Antibody Fv variants against PhoP

The target was the bacterial alkaline phosphatase synthesis transcriptional regulatory protein PhoP.

Target sequence: MAKIAIIDDDPDIVDASSLVLQSKGYDVITASNPTDGYKIVMEQNPDLIILDVMMIEPDDGFFLAQKFRKMNIDTPIIMYTSVSKSLGMEFGASEMVPVDDFVEKPISPETLVDKVEKLLAIHLKE

Starting Fv, numbered sequentially along each chain: VH: QVQLQESGPGLVKPSQTLSLTCSFSGFSLSSSLMTFGWIRQPSGKGLEWLAHIYNDDEKAYNPSLKSRLTISKDTSKNQVSLKITSVTAADTAVYFCARRLLFSYESSSWGQGTLVTVSS VL: DIQMTQSTSSLSASVGDRVTITCRASQSIVGKLNWYQQKPGKAVKLLIYWLMDLQSGVPSRFSGSGSGTDYTLTISSLQQEDFATYFCQQTASKVTTFGQGTKLEIK

Predicted complex (target, then binder):
């Protein structure tokens, strides 16, 4: 079963997202800061990453995603964030850091699962 | 070319409020996502972080100095300011402002610093 | 607060030397560490961010390494313009802290 990493410093977001993904049979690993997030991705090789932008620094998730890509880790990344798409997307998730989706908090558990399942299906076909 | 310039009183008497201003050119506070900080360095000593102000006006302060510090920004004057209340000789230092552009791996700079001496 | 310690306050070296400057954190920061260069009368300059990523325009003779609590800035072949004071900074916490600095002097 696919392994999903959730890297987010908000424990309510982590708990809610974990519960819904686990109810669908996913294995979930979590980190609450960018340094632990880096560690779990390197050590446990998740199949998909749900990544907050704003953690210790307002752009920590952006730099963490970029660091993964510099290391040739092509794991699907959903940026799940409170940062406005008009501000975050203008600095180019698609241009400077190739992530697979940006999702503004909050979304329903059903929408989150749908986005995870779509990206996993695309990644597995490749 | 991005430039940051600190401005301060030079000399401040004990118990007064120290006011510092960072002025900058080559960018506008309203046109870019960035974080500003204040750092100080007492003579012959290391760097001490004082405060940051984030793009959304959220502020962070050094906990040991928090009750005495106020950081603010004024977009109309293109300035960031720091106030330190109830100064003592321990506040004598060179004060730096610094900028980091958000969502970029290139940090643009620190200013050259301004000396503030707290003396009777 | 996470304390950053640079145990060596000054080093003497000659042009061409390989120089290492160390920095220790009071708890693990897992590579959230920057290195800065300070010269008298000049603005402080970022050299390395997030452990080993070079800032644009920084020569490749500068490198960062380390893990957990122990970190090192290396200058592989010292140049005349490299004589300066070097600071580490942790950014693993919202309360960011600096090392005391290591002054690199000409021998």
């Amino acid at each position: 079963m696919a392994k999903i990493a959730i890297i987010d410093d908000d424990p309510d977001i982590v708990d809610a997202s974990s519960l819904v993904l686990q109810s669908k049979g996913y294995d979930v690993i979590t980190a609450s800061n960018p340094t632990d997030g880096y560690k779990i991705v390197m050590e446990q090789n998740p199949d998909l990453i749900i990544l907050d932008v704003m953690m210790i620094e307002p752009d920590d998730g952006f730099f963490l995603a970029q660091k993964f890509r510099k290391m040739n880790i092509d794991t699907p990344i959903i940026m799940y964030t409170s940062v406005s798409k008009s501000l975050g997307m203008e600095f180019g998730a698609s241009e400077m850091v190739p992530v697979d989706d940006f999702v503004e908090k909050p979304i329903s558990p059903e929408t989150l699962v749908d986005k995870v399942e779509k990206l996993l299906a695309i990644h597995l076909k490749e | 070319q991005v430039q940051l310039q600190e401005s301060g009183p030079g000399l401040v008497k004990p118990s007064q409020t120290l006011s510092l201003t960072c002025s900058f050119s080559g960018f506008s506070l309203s046109s870019s996502l960035m974080t500003f900080g204040w750092i100080r360095q007492p003579s012959g000593k290391g760097l001490e972080w004082l405060a940051h102000i984030y793009n959304d006006d959220e502020k962070a302060y050094n906990p040991s100095l928090k009750s005495r510090l106020t950081i603010s920004k004024d977009t109309s004057k293109n300035q960031v300011s720091l106030k330190i209340t109830s100064v003592t000789a321990a506040d004598t230092a060179v004060y730096f402002c610094a900028r980091r552009l958000l969502f970029s791996y290139e940090s643009s700079s620190w200013g050259q610093g301004t000396l503030v001496t707290v003396s009777s | 607060d996470i304390q950053m310690t640079q145990s060596t306050s000054s080093l003497s070296a000659s042009v061409g030397d390989r120089v290492t400057i160390t920095c220790r954190a009071s708890q693990s920061i897992v590579g959230k560490l920057n290195w800065y260069q300070q010269k008298p009368g000049k603005a402080v300059k970022l050299l390395i961010y997030w452990l080993m990523d070079l800032q644009s325009g920084v020569p490749s003779r500068f490198s960062g390494s380390g893990s957990g609590t122990d970190y090192t800035l290396t200058i592989s072949s010292l140049q005349q313009e490299d004589f300066a004071t070097y600071f580490c900074q942790q950014t693993a916490s919202k309360v960011t802290t600096f090392g005391q600095g290591t002054k690199l002097e000409i021998k």

All structures and effects on binding were computed, and none was measured.

1. VH L102I changed a CDR-H3 leucine that rested against target P58. Adding it was predicted to make no real difference to binding. The isoleucine kept that contact and also reached target D59, suggesting that either aliphatic shape could cover this loop. The starting design remained the baseline.

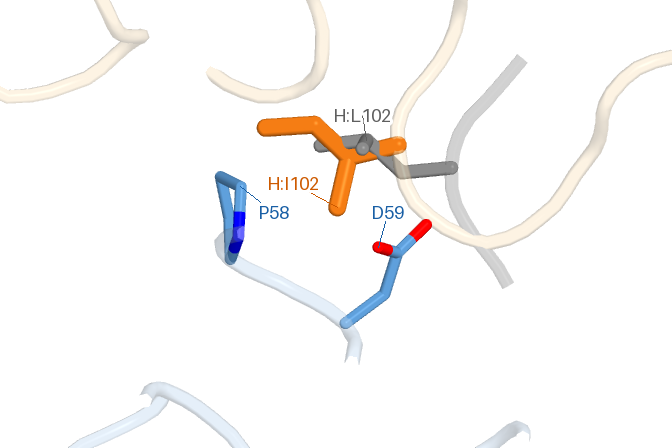
VH L102I beside target P58 and D59, with the old side chain gray, the new one orange and target residues blue. Here and below, any dashes link polar atoms that lie close in one sampled model; a bond that most other predictions lack is treated as absent in the text.

2. VH A60R replaced a CDR-H2 alanine that had no lasting contact with the target. The substitution was expected to improve binding and entered the baseline. The arginine formed a hydrogen bond to the backbone of target I56 and a salt bridge with target E57. VH Y54 also gained packing and a hydrogen bond with that glutamate, while VL K94 lost contact with target I56. A long, positive side chain probably suited an acidic loop that alanine could not reach.

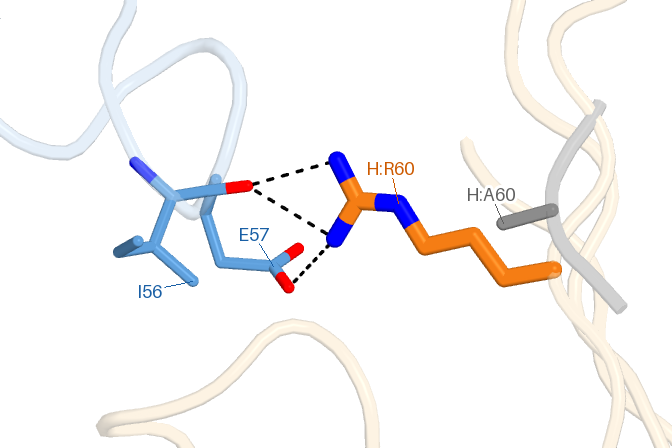
VH A60R with target I56 and E57.

3. VH L33D + VL K32F altered a CDR-H1 leucine lying against target L87 and a CDR-L1 lysine paired with target D60. This variant's modelled binding was weaker than the baseline's, and it was dropped. The aspartate still touched target L87, while the phenylalanine met target P34 and T35 but could not keep the salt bridge. VH R100 also lost its bridge to target E57. A charge beside a hydrophobic residue or a bulky ring near acidic ones may have been costly, but the trial did not separate them.

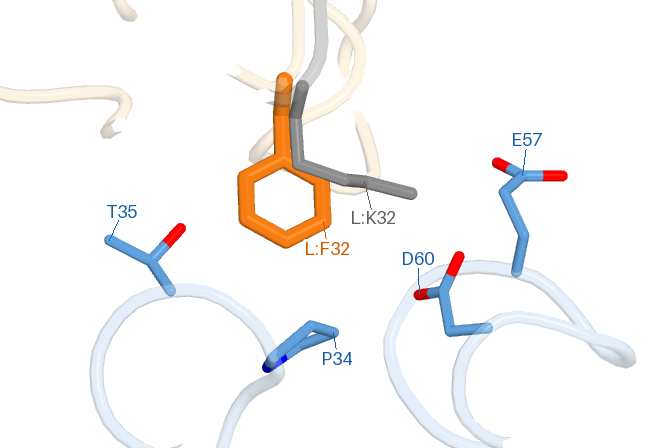
VL K32F with target P34, T35, E57 and D60.

4. VH N55W + VL M52D replaced a CDR-H2 asparagine with no stable target contact and a CDR-L2 methionine that grazed target K67. The pair was flagged for a predicted affinity gain, and both were carried forward. The tryptophan lay against target M54 and P58, and the aspartate formed salt bridges with target K67 and K70. VL K32 gained contact with target P34, while target E57 lost its packing with VH Y54 and its bridge to VH R100. Extra nonpolar burial, better charge matching or both could explain the gain.

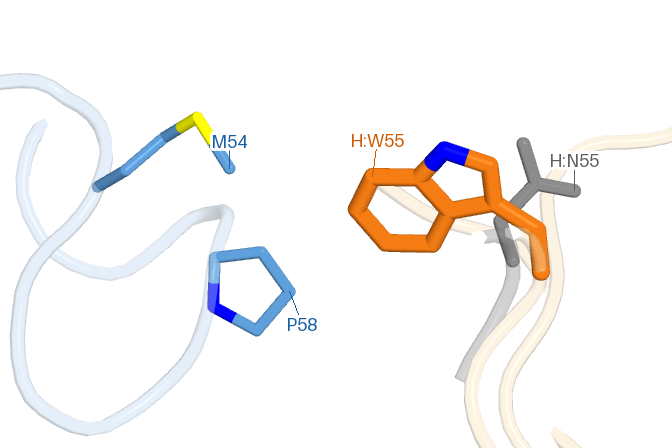
VH N55W with target M54 and P58.

5. VH L33V shortened the CDR-H1 side chain that touched target L87. Predicted binding was preserved in the mutant, and the baseline stayed as it was. Valine still reached target L87, so a smaller hydrophobic residue appeared sufficient.

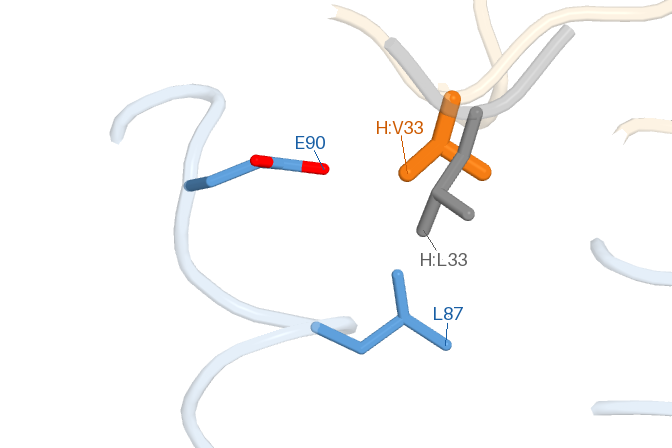
VH L33V with target L87 and E90.

6. VL S28L changed a CDR-L1 serine that only brushed target T35 and K39. The computed verdict was essentially unchanged binding, and serine was retained. The leucine made no persistent target contact, which probably left its added hydrophobic surface unused.

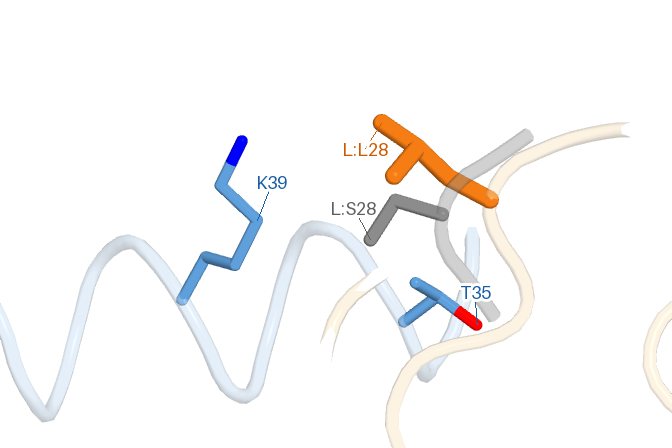
VL S28L with target T35 and K39.

7. VH R100K + VH F103R changed two CDR-H3 residues. The original arginine had formed a salt bridge with target D59. The phenylalanine had nestled among target V53, D59, F62 and F91, with a backbone hydrogen bond to the same aspartate. Adding the pair was predicted to make binding far weaker, and it was discarded. VH K100 kept the salt bridge, but VH R103 retained only the contact with target F91, and VL K32 lost target P34. Putting a charge in place of a ring in this largely hydrophobic pocket was the likelier cause, although neither substitution was tried alone.

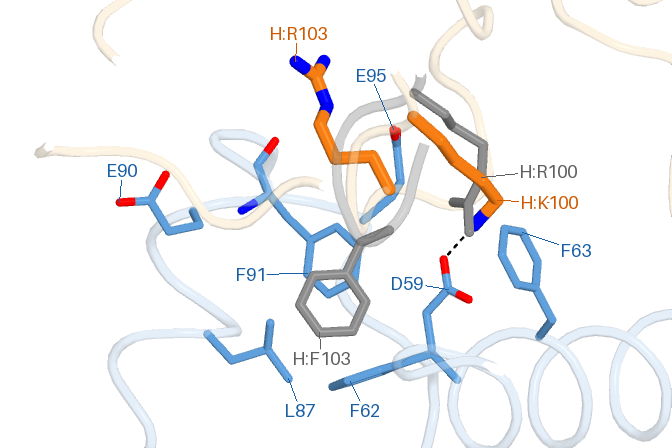
VH R100K + VH F103R with target D59, F62, F63, L87, E90, F91 and E95.

8. VL S93D replaced a CDR-L3 serine in marginal contact with target I56. It was expected to leave binding about as it was and was not kept. The aspartate likewise only skimmed that isoleucine, apparently finding no partner for its charge.

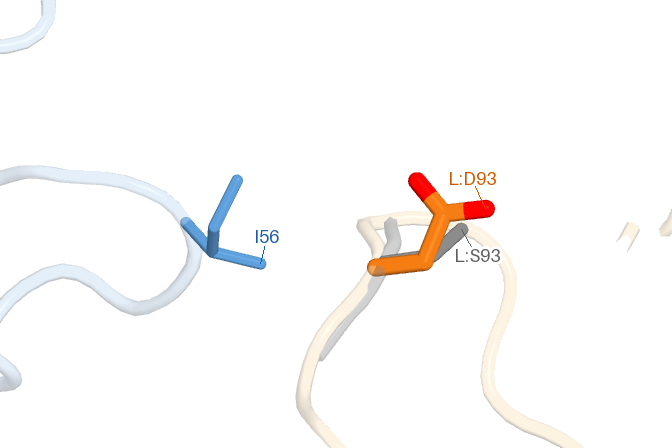
VL S93D with target I56.

9. VL G31A added a methyl group at a CDR-L1 position with no consistent target contact. This variant's predicted binding was stronger, and it became the baseline. The alanine packed against target Y38, while VH W55 lost contact with target M54. The methyl may have filled a small gap beside the target helix, or replacing a flexible glycine may have steadied the loop.

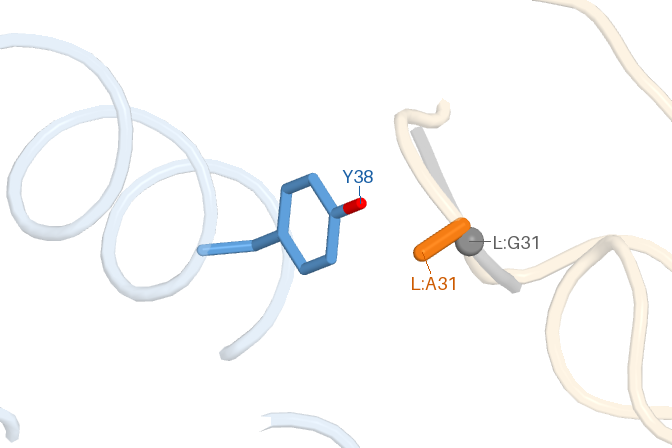
VL G31A with target Y38.

10. VH Y54K replaced the CDR-H2 tyrosine that hydrogen-bonded to target E57 and leaned on target P58. The prediction flagged it as neutral for affinity, so tyrosine stayed. The lysine made only glancing contact with target M54 and P58. Target E57 lost its salt bridge to VH R60 but gained bridges to VH R100 and VL K32, along with packing from VL T91. This exchange of partners may have offset the missing ring.

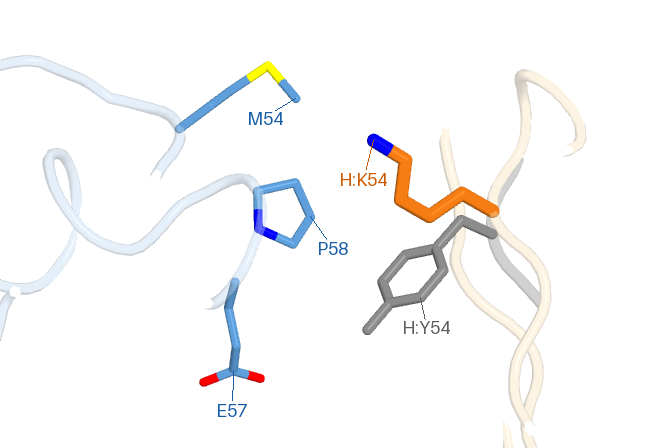
VH Y54K with target M54, E57 and P58.

11. VL K32S removed the CDR-L1 lysine that touched target P34 and T35 and paired with target D60. Modelled binding was preserved in this mutant, which was not carried forward. The serine scarcely reached target P34 and T35 and made no salt bridge, while VL S28 gained a hydrogen bond to target K39. The bridge therefore seemed dispensable, making its loss alone an unlikely explanation for trial 3.

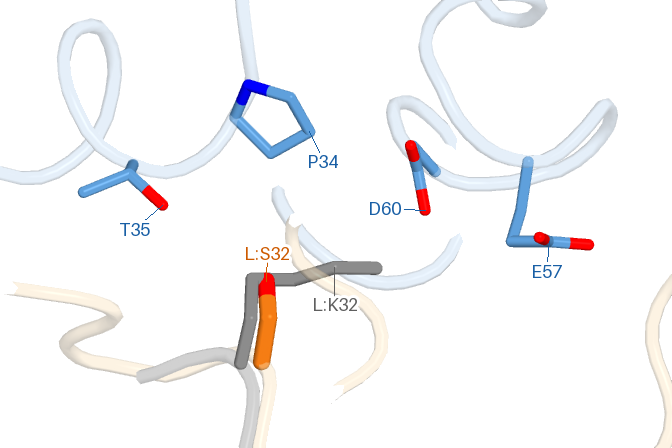
VL K32S with target P34, T35, E57 and D60.

12. VL D53N + VL V95T changed a CDR-L2 aspartate and a CDR-L3 valine. The aspartate had bridged target K67 and K70 and packed against the latter, whereas the valine had no regular target contact. The computed verdict was little change in binding, and neither was kept. The asparagine hydrogen-bonded to target K70, and the threonine found no steady partner. VL D52 gained a bridge to target K70 and VH W55 regained target M54, while VL A31 lost target Y38. The neighboring aspartate plausibly covered for the missing charge.

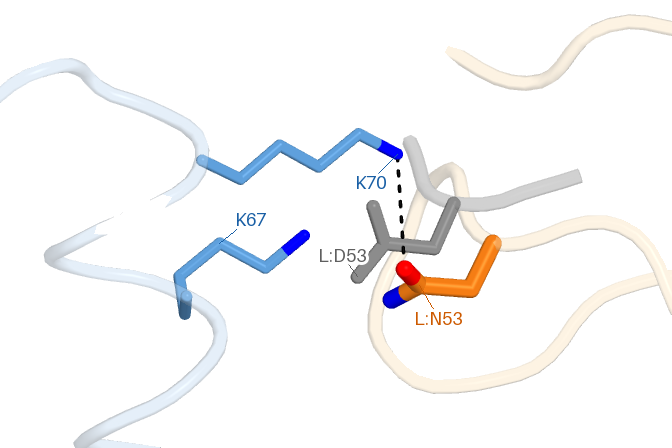
VL D53N with target K67 and K70.

13. VH Y105R replaced a CDR-H3 tyrosine that rested on target F63. Adding it was predicted to leave binding much the same, and the baseline held. The arginine made no lasting target contact. However, target E57 gained packing from VH Y54 and a bridge from VH R100, and VL D52 made a backbone hydrogen bond to target K70. Either these compensated or the tyrosine had contributed little.

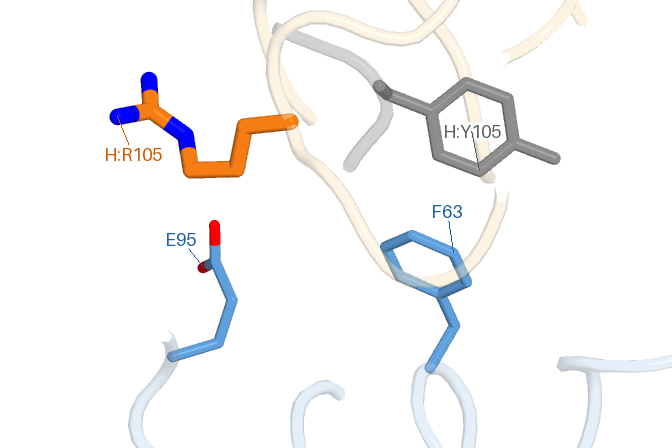
VH Y105R with target F63 and E95.

14. VL D53N, now alone, neutralized the aspartate paired with target K67 and K70. It was expected to leave binding as it was and was not adopted. The asparagine again hydrogen-bonded to target K70, with which VL D52 gained a salt bridge and a backbone hydrogen bond. One acidic residue thus seemed enough here. VL A31 again lost target Y38, so that contact may not fully explain trial 9.

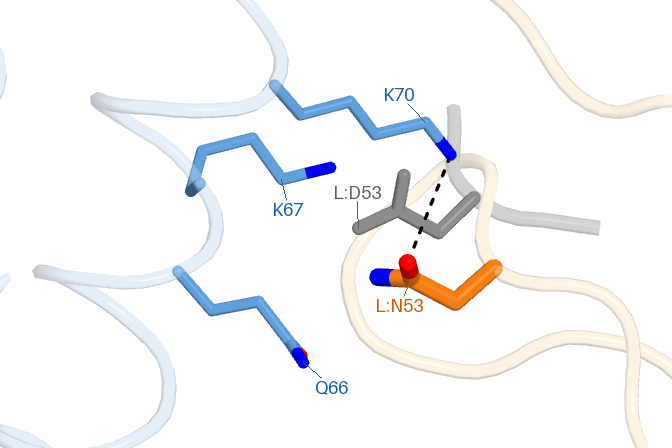
VL D53N with target Q66, K67 and K70.

15. VH L33V + VL A31W shrank the CDR-H1 residue touching target L87 and enlarged the CDR-L1 residue touching target Y38. This variant's computed binding was on par with the baseline's, and it was set aside. The valine hardly reached target L87, while the tryptophan spanned target Y38, K67 and M71. VH W55 regained target M54, and VL I29 made a backbone hydrogen bond to target T35. However, VH L102 lost target D59 and VL Y49 lost target F63. The ring apparently fitted, but gains and losses may have cancelled.

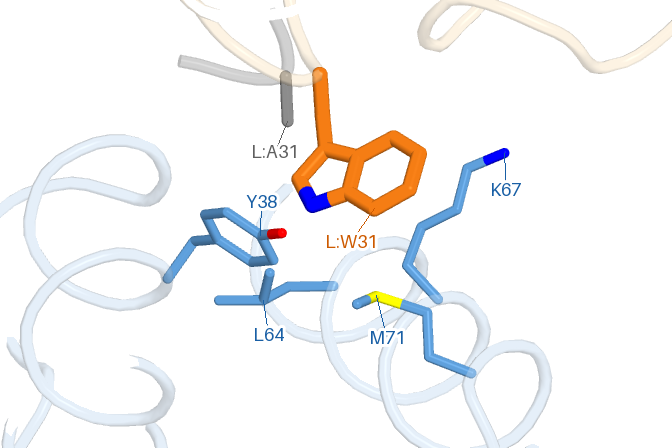
VL A31W with target Y38, L64, K67 and M71.

The best design was the baseline from trial 9, carrying VH N55W + VH A60R + VL G31A + VL M52D. Its predicted binding was far better than that of the starting Fv.

Final sequence: VH: QVQLQESGPGLVKPSQTLSLTCSFSGFSLSSSLMTFGWIRQPSGKGLEWLAHIYWDDEKRYNPSLKSRLTISKDTSKNQVSLKITSVTAADTAVYFCARRLLFSYESSSWGQGTLVTVSS VL: DIQMTQSTSSLSASVGDRVTITCRASQSIVAKLNWYQQKPGKAVKLLIYWLDDLQSGVPSRFSGSGSGTDYTLTISSLQQEDFATYFCQQTASKVTTFGQGTKLEIK

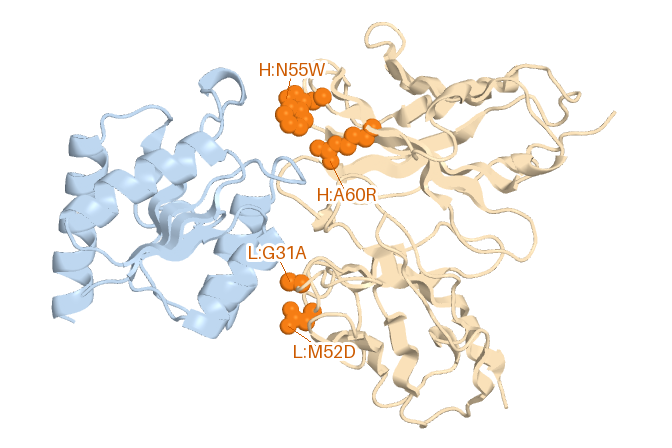
The final complex, with the target pale blue, the binder pale orange and side chains that differ from the start as orange spheres.

Overall, the predictions favored an aromatic ring at VH 103 against target V53, F62 and F91, with positive residues at VH 60 and VH 100 facing target E57 and D59. They also favored alanine over glycine at VL 31, beside target Y38. Tryptophan at VH 55, near target P58 and L87, and aspartate at VL 52, near target K67 and K70, were favored as a pair. VL W50 covered target F63 and L64 but was never varied.

The predictions tolerated aliphatic swaps at VH 33 and VH 102, and individual losses of the ring at VH 54 or VH 105 or the charge at VL 32 or VL 53. They argued against aspartate at VH 33 combined with phenylalanine at VL 32, and most strongly against the CDR-H3 pair that put arginine at the hydrophobic VH 103 site.